The target was an SCP2 domain-containing protein from Chloroflexota, or possibly one domain of it. Its site was a largely hydrophobic surface of helices, strands and loops, rich in methionine.

Target sequence: MFNNVTEMFDKLRERFNAEKARGDNAVIAFDLRGEGGGAFWLQVRDGALSLGEGTPPAEADAILRAEAADLMKIMGGELNPMMAFMSGKVKVERNMGIMMKLMGWFGL

Starting design, a 68-residue minibinder: SSEETEELFRAVERSGNPRAARAFAYLALIAFAMILPDDDEEARDELRREFLRARRRIERIIAEDEEQ

The two are predicted to dock like this:
């Protein structure tokens, strides 16, 4: 479904709920390797969402690292997420609790 | 709920158990995969079920640790 970072950014903006992000401040970095990937970041600052590529605006609170193709396979049901995680294909580093706040911000 | 998940994260931190921490990292991966939109409702339901299963696994790890 996702072909590039632009499409992913559009979907994230579409789903973001500022009310759920009120009072939150976090920077999450994404290191997606391979074709279709790249370095990008997500910042929530007191209910406001910012997305960008390259160096984050501040030190990342959490980092997700993966091959872009593998992440897309997980979302599409083609790669078992437990197998990907156990093999080290996808990693979450630093403050993992910040990743949990994503559920609230994006309505999950 | 996010409230329940936050409480679980604090329990993982208090436990100091590396198995629980690793299991929580997996939970975070599933949560991220669930955020990104997908037109395939079946795939989304499968991820939701996996999320709930992963959360229960963390709860069991912490409960086993407390029995020690």
């Amino acid at each position: 479904m996702f072909n590039n970072v632009t499409e992913m950014f559009d979907k994230l903006r579409e789903r973001f709920n500022a009310e759920k992000a009120r009072g939150d401040n976090a920077v999450i970095a994404f290191d997606l390797r391979g074709e279709g990937g790249g370095a990008f970041w997500l910042q929530v600052r007191d209910g406001a969402l910012s997305l960008g590529e390259g160096t984050p605006p501040a030190e990342a609170d959490a980092i997700l690292r993966a091959e872009a193709a593998d992440l897309m396979k997980i979302m599409g049901g083609e790669l078992n997420p437990m197998m990907a995680f156990m093999s080290g294909k996808v990693k979450v580093e630093r403050n993992m609790g910040i990743m949990m706040k994503l559920m609230g911000w994006f309505g999950l | 709920s996010s409230e329940e998940t936050e409480e679980l994260f604090r329990a993982v931190e208090r436990s100091g158990n590396p198995r629980a921490a690793r299991a929580f990292a997996y939970l975070a991966l599933i949560a991220f995969a669930m955020i990104l939109p997908d037109d395939d409702e079946e795939a989304r339901d499968e991820l939701r079920r996996e999320f709930l299963r992963a959360r229960r696994r963390i709860e069991r790890i912490i409960a086993e640790d407390e029995e020690q």

The binder met this site mainly through its second helix. Every structure and binding effect described here was computed, and none was measured. Each variant was compared with the baseline, the best design up to that point.

## Variant 1: F9Y and R22K

With F9Y and R22K, the variant was predicted to bind tighter than the starting design. Binder Y9, in the first helix, kept its predecessor's contact with target G97 and added M96. Binder K22 still lay against target F85 but let go of M86. The added packing may have helped, and both swaps entered the baseline.

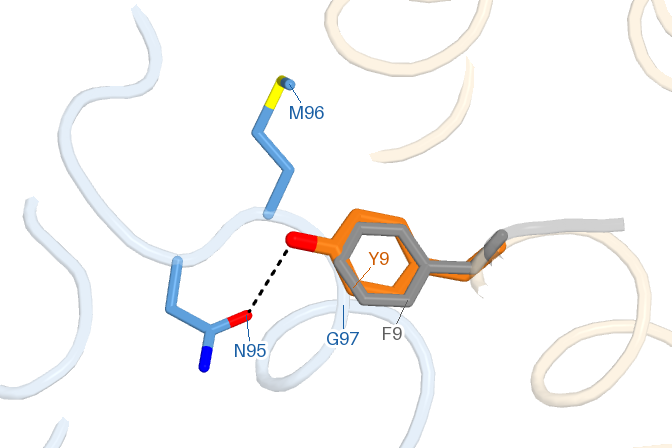
F9Y beside target N95, M96 and G97, with the old side chain gray, the new one orange and target residues blue. Dashes in these pictures mark polar contacts in a single prediction; the description keeps to bonds found in a majority of the models.

## Variant 2: F32W and L47K

F32W and L47K made the binder less sticky in the prediction, and no reliable pose emerged. Binder F32 had nestled among target F30, L64, L71 and M99, where tryptophan may have been too bulky. L47K also put a charge near the target's nonpolar I74, M75 and P81.

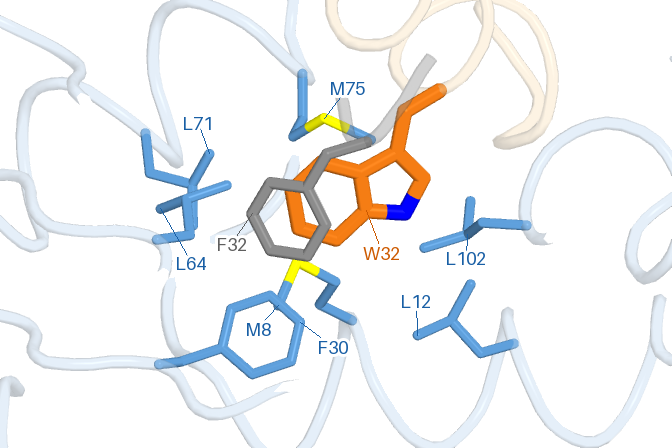
F32W among target F30, L64, L71 and L102.

## Variant 3: K22R and A43I

Carrying K22R and A43I, the binder was expected to underperform the baseline. Binder K22 had touched target F85, and A43, in the third helix, had touched target G76. The variant's placement was too uncertain to explain the loss.

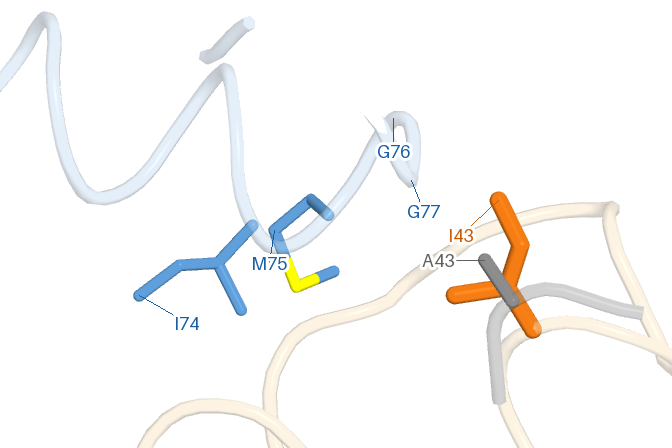
A43I near target I74, M75 and G76.

## Variant 4: P37L and R44E

Owing to P37L and R44E, the modelled complex weakened greatly, leaving no trustworthy pose. The binder's loop residue P37 had rested on target M1, M8, K11 and L12. Removing the like-charge pairing of binder R44 with target R15 should have been favorable in principle, so losing the rigid proline may have been the greater cost.

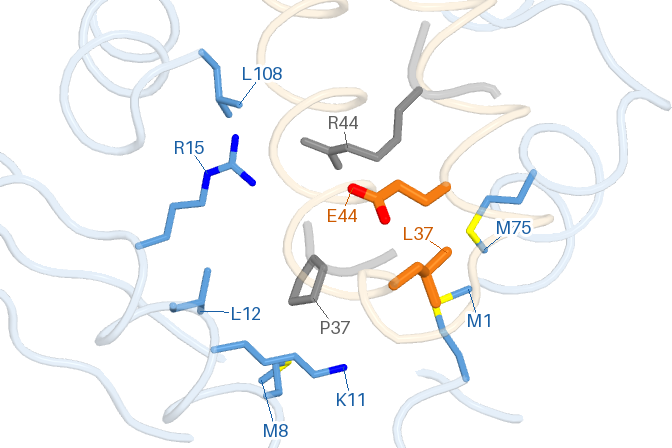
P37L and R44E with target M8, K11, L12 and R15.

## Variant 5: Y9A and Y26I

Against the baseline, the Y9A and Y26I variant was predicted to bind more weakly. Binder A9 lost target M96 and G97 and only grazed M100. Binder I26 kept target M82 and F85 but gave up P81 and the tyrosine's hydrogen bond to the M82 backbone. The pose shifted, plausibly because two aromatic supports had gone.

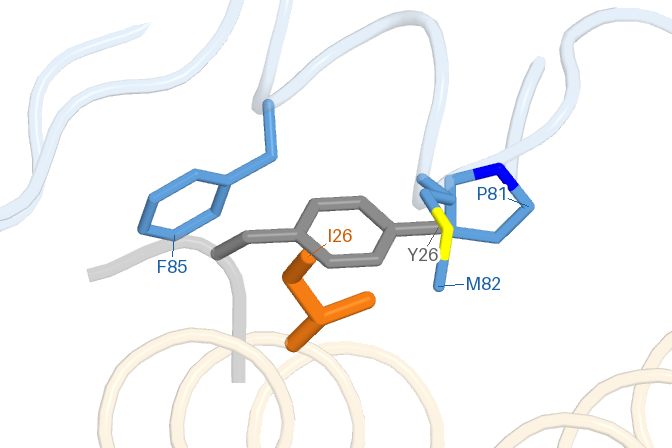
Y26I beside target P81, M82 and F85.

## Variant 6: Y26A and P37D

Y26A and P37D lowered the binder's computed grip. Alanine removed the ring and hydroxyl that had engaged target M82, while aspartate brought a charge to where proline had met target M8 and L12. Either could have hurt, but no dependable pose was available to tell.

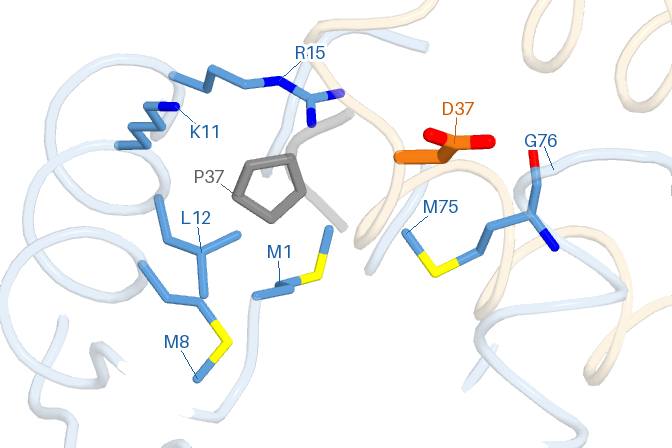
P37D, with the variant laid onto the earlier design's pose, near target M8, K11, L12 and R15.

## Variant 7: S2W and F32L

With S2W and F32L included, the binder was expected to fall far short of the baseline, and its position was unresolved. Binder S2 had only brushed target G104, whereas F32 had sat within a hydrophobic cluster. Leucine may have underfilled that space, although neither replacement of F32 was tested alone.

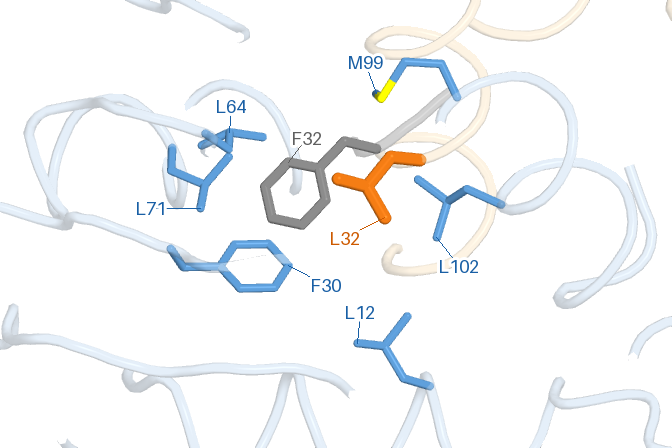
F32L among target F30, L64, L71 and M99.

## Variant 8: L29F

Owing to L29F alone, the modelled complex strengthened greatly. Leucine, in the binder's second helix, had reached target F85 and V90. Phenylalanine kept both and extended to target L71, I74, P81 and A84, suggesting that its broad ring filled a hollow that leucine had left partly empty. Binder Y9 also gained a hydrogen bond to the target G97 backbone. F29 joined the baseline.

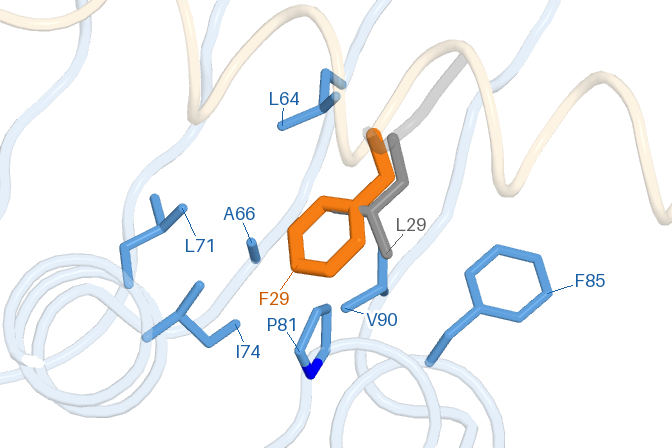
L29F among target L71, I74, P81, F85 and V90.

## Variant 9: A25F and L36F

The A25F and L36F variant was predicted to bind far more weakly than the baseline. Binder F25 retained target V92 and M96 but lost F85. Binder F36 exchanged target M1 and F2 for M8, K11 and L12, keeping M75. The pose shifted and binder Y9 lost its hydrogen bond, so the two rings may have been hard to accommodate in this setting.

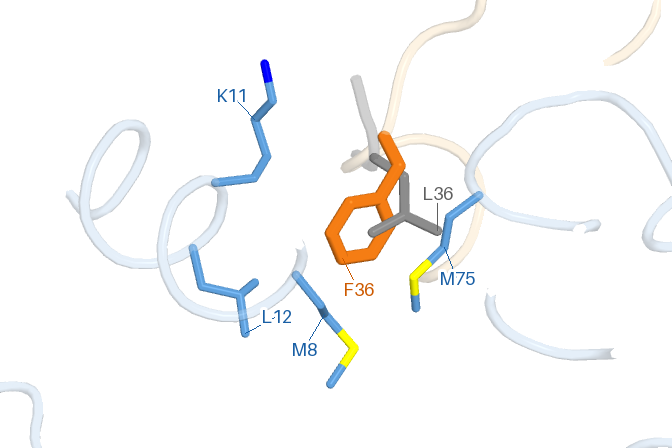
L36F, with the old binder laid onto the new pose, beside target M8, K11, L12 and M75.

## Variant 10: E3I and F29L

E3I and F29L left the binder much less sticky by computation. Binder position 3 had little target contact with either side chain. Leucine at 29 lost target L71, I74 and A84, and the pose moved. Since this reversed the earlier L29F gain, the missing ring was the likely cause.

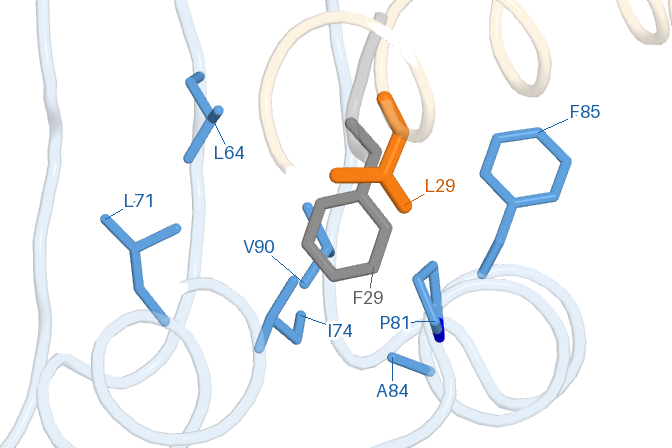
F29L among target L71, I74, A84 and F85.

## Variant 11: A25F and A33L

Carrying A25F and A33L, the binder was expected to outbind the baseline. This time binder F25 lay along target V92, E93, R94, N95 and M96, while L33 pressed on target M75, which alanine had only skimmed. The contrast with variant 9 suggested that the value of F25 depended on its accompanying swap. Both were kept.

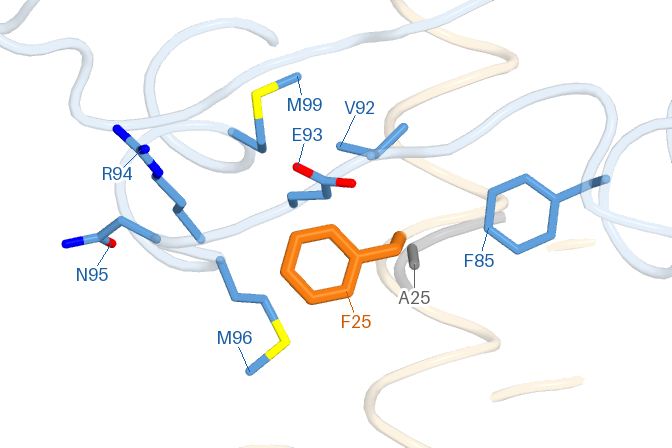
A25F beside target V92, E93, R94, N95 and M96.

## Variant 12: F25L and F29N

With F25L and F29N, the modelled complex weakened sharply. Binder L25 held only target M96. Binder N29 formed a hydrogen bond to the target V92 backbone but lost L71, I74, P81 and V90, and the pose shifted. The new polar bond apparently could not repay the lost hydrophobic packing.

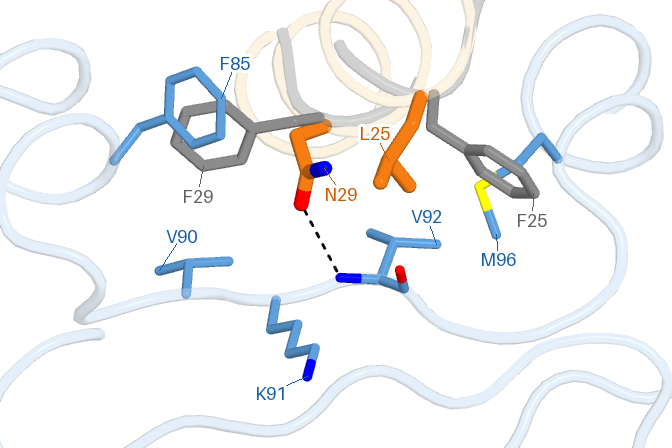
F29N and F25L, with the old binder laid onto the new pose, near target F85, V90, V92 and M96.

## Variant 13: Y9F and K22R

Next to the baseline, the Y9F and K22R variant was predicted to bind less tightly. Binder F9 touched the same target residues as tyrosine had, while R22 traded packing on target F85 for a hydrogen bond to the M86 backbone. These contacts did not clearly explain the loss, but the result agreed with variant 1.

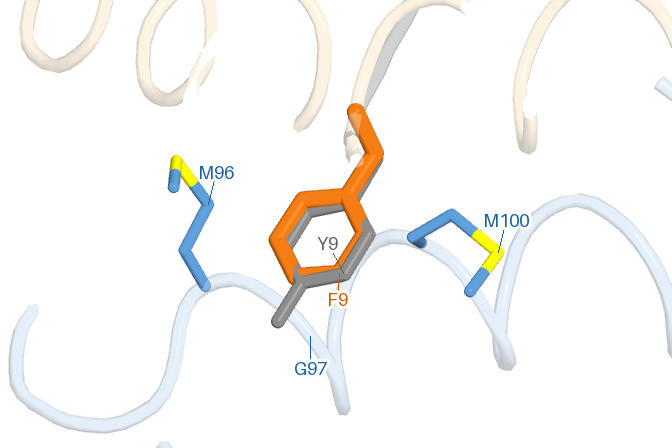
Y9F beside target M96, G97 and M100.

## Variant 14: F25V and I35W

F25V and I35W greatly reduced the binder's computed hold. Binder V25 regained target F85 but lost E93 through N95. Binder W35 added target L102 and L108, yet the backbone hydrogen bond from position 35 to target R15 disappeared. Binder Y9 also left target M96 and G97, so the new packing seemed to come at the expense of established contacts.

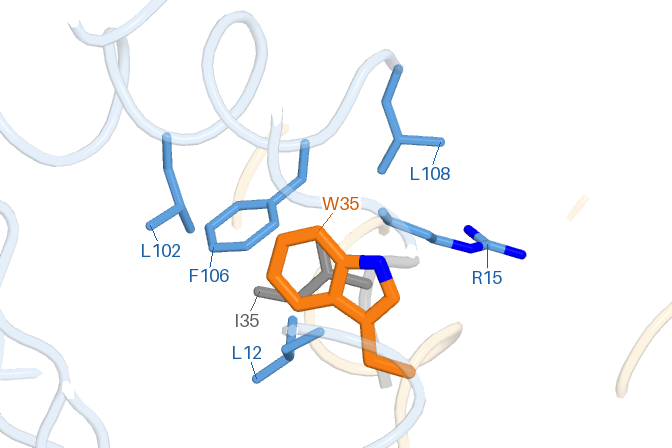
I35W among target L12, R15, L102, F106 and L108.

## Variant 15: A23L

With A23L as its only swap, the binder was expected to trail the baseline by a wide margin. Alanine had made no lasting target contact, and leucine reached target M82. However, binder Y9 lost target M96 and G97, and binder E6 lost target M100. The added bulk may have disturbed how the binder's helices sat on the site.

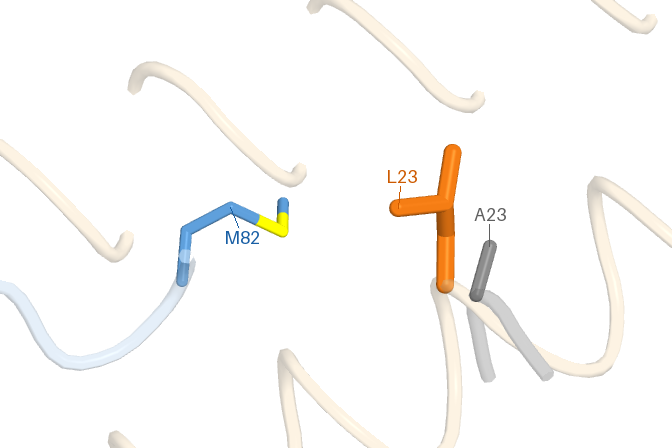
A23L next to target M82.

## Variant 16: Y9F and F29L

Owing to Y9F and F29L, the modelled complex became much weaker. Binder L29 retained only target V90, and F9 only target M100. Both swaps had appeared in earlier losses, and the size of this one again pointed to the ring at 29.

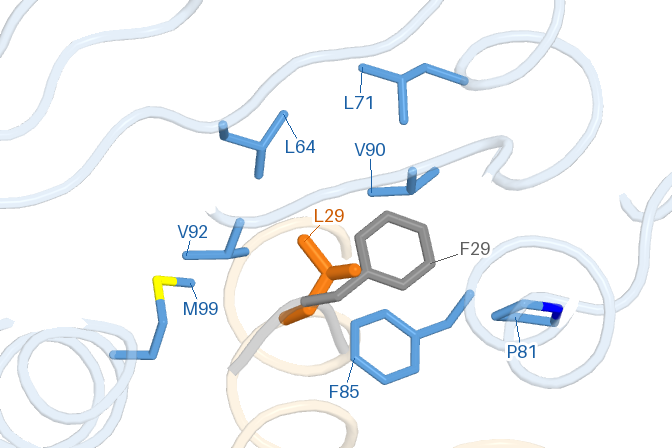
F29L among target L71, P81, F85 and V90.

## Variant 17: L36F and A43I

The L36F and A43I variant was predicted to bind tighter than the baseline. Binder F36 kept target F2 and exchanged M1 and M75 for M8, K11 and L12. Binder I43 settled against target M75, perhaps covering the surface that position 36 had vacated. Each swap had lost with another partner on an earlier baseline, so neither could take sole credit. Both were carried forward.

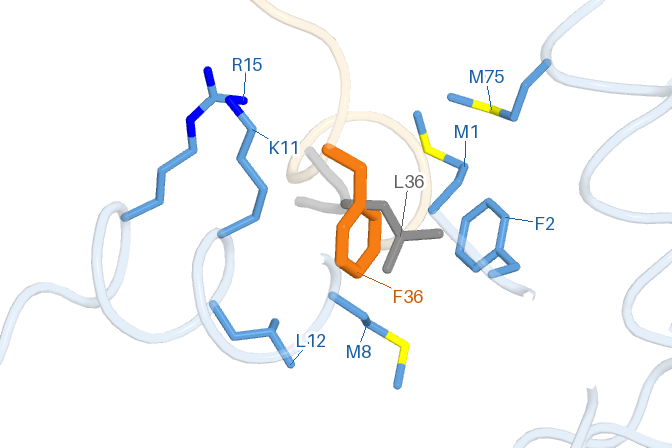
L36F among target F2, M8, K11, L12 and M75.

## Variant 18: A28S and L33Y

A28S and L33Y made the binder far less sticky in the prediction, with no credible pose. Binder A28 had lain against target M99, and L33 against target F2 and M75. Hydroxyl groups may have suited these nonpolar contacts poorly, and tyrosine may also have been too large.

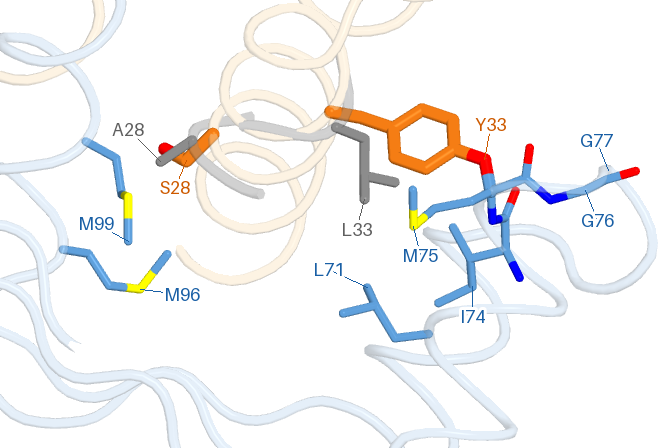
L33Y and A28S near target L71, M75, M96 and M99.

## What the target favored

The best design overall was variant 17, which combined F9Y, R22K, A25F, L29F, A33L, L36F and A43I. It was predicted to bind far better than the start, with a confidently modelled interface.

Final sequence: SSEETEELYRAVERSGNPRAAKAFFYLAFIAFLMIFPDDDEEIRDELRREFLRARRRIERIIAEDEEQ

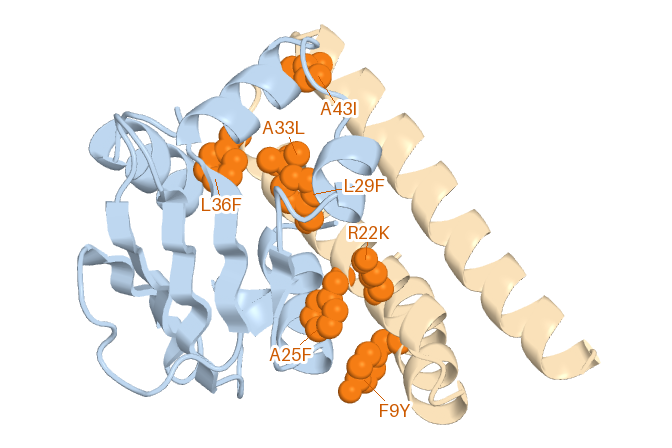
The final complex, with the target pale blue, the binder pale orange and side chains that differ from the start shown as orange spheres.

The predictions favored an aromatic, hydrophobic face on the binder's second helix. The clearest preference was phenylalanine at 29, against target L71, I74, F85 and V90. Evidence from paired swaps also supported keeping binder F32 against target F30 and L64, and Y26 with its hydrogen bond to the target M82 backbone. Binder F25 and F36 were favored in combination with the aliphatic L33 and I43, both of which lay on target M75.

Around that core, the predictions favored Y9 together with K22 on the binder, and retained I35 and P37, whose backbones bonded to target R15. Binder D38 and D39 formed salt bridges with target K11 and R15, though neither was varied. The computed results argued against bulk at binder position 23, a smaller side chain at 29 and, less certainly, resizing F32, replacing P37 or placing polar groups at 28 and 33.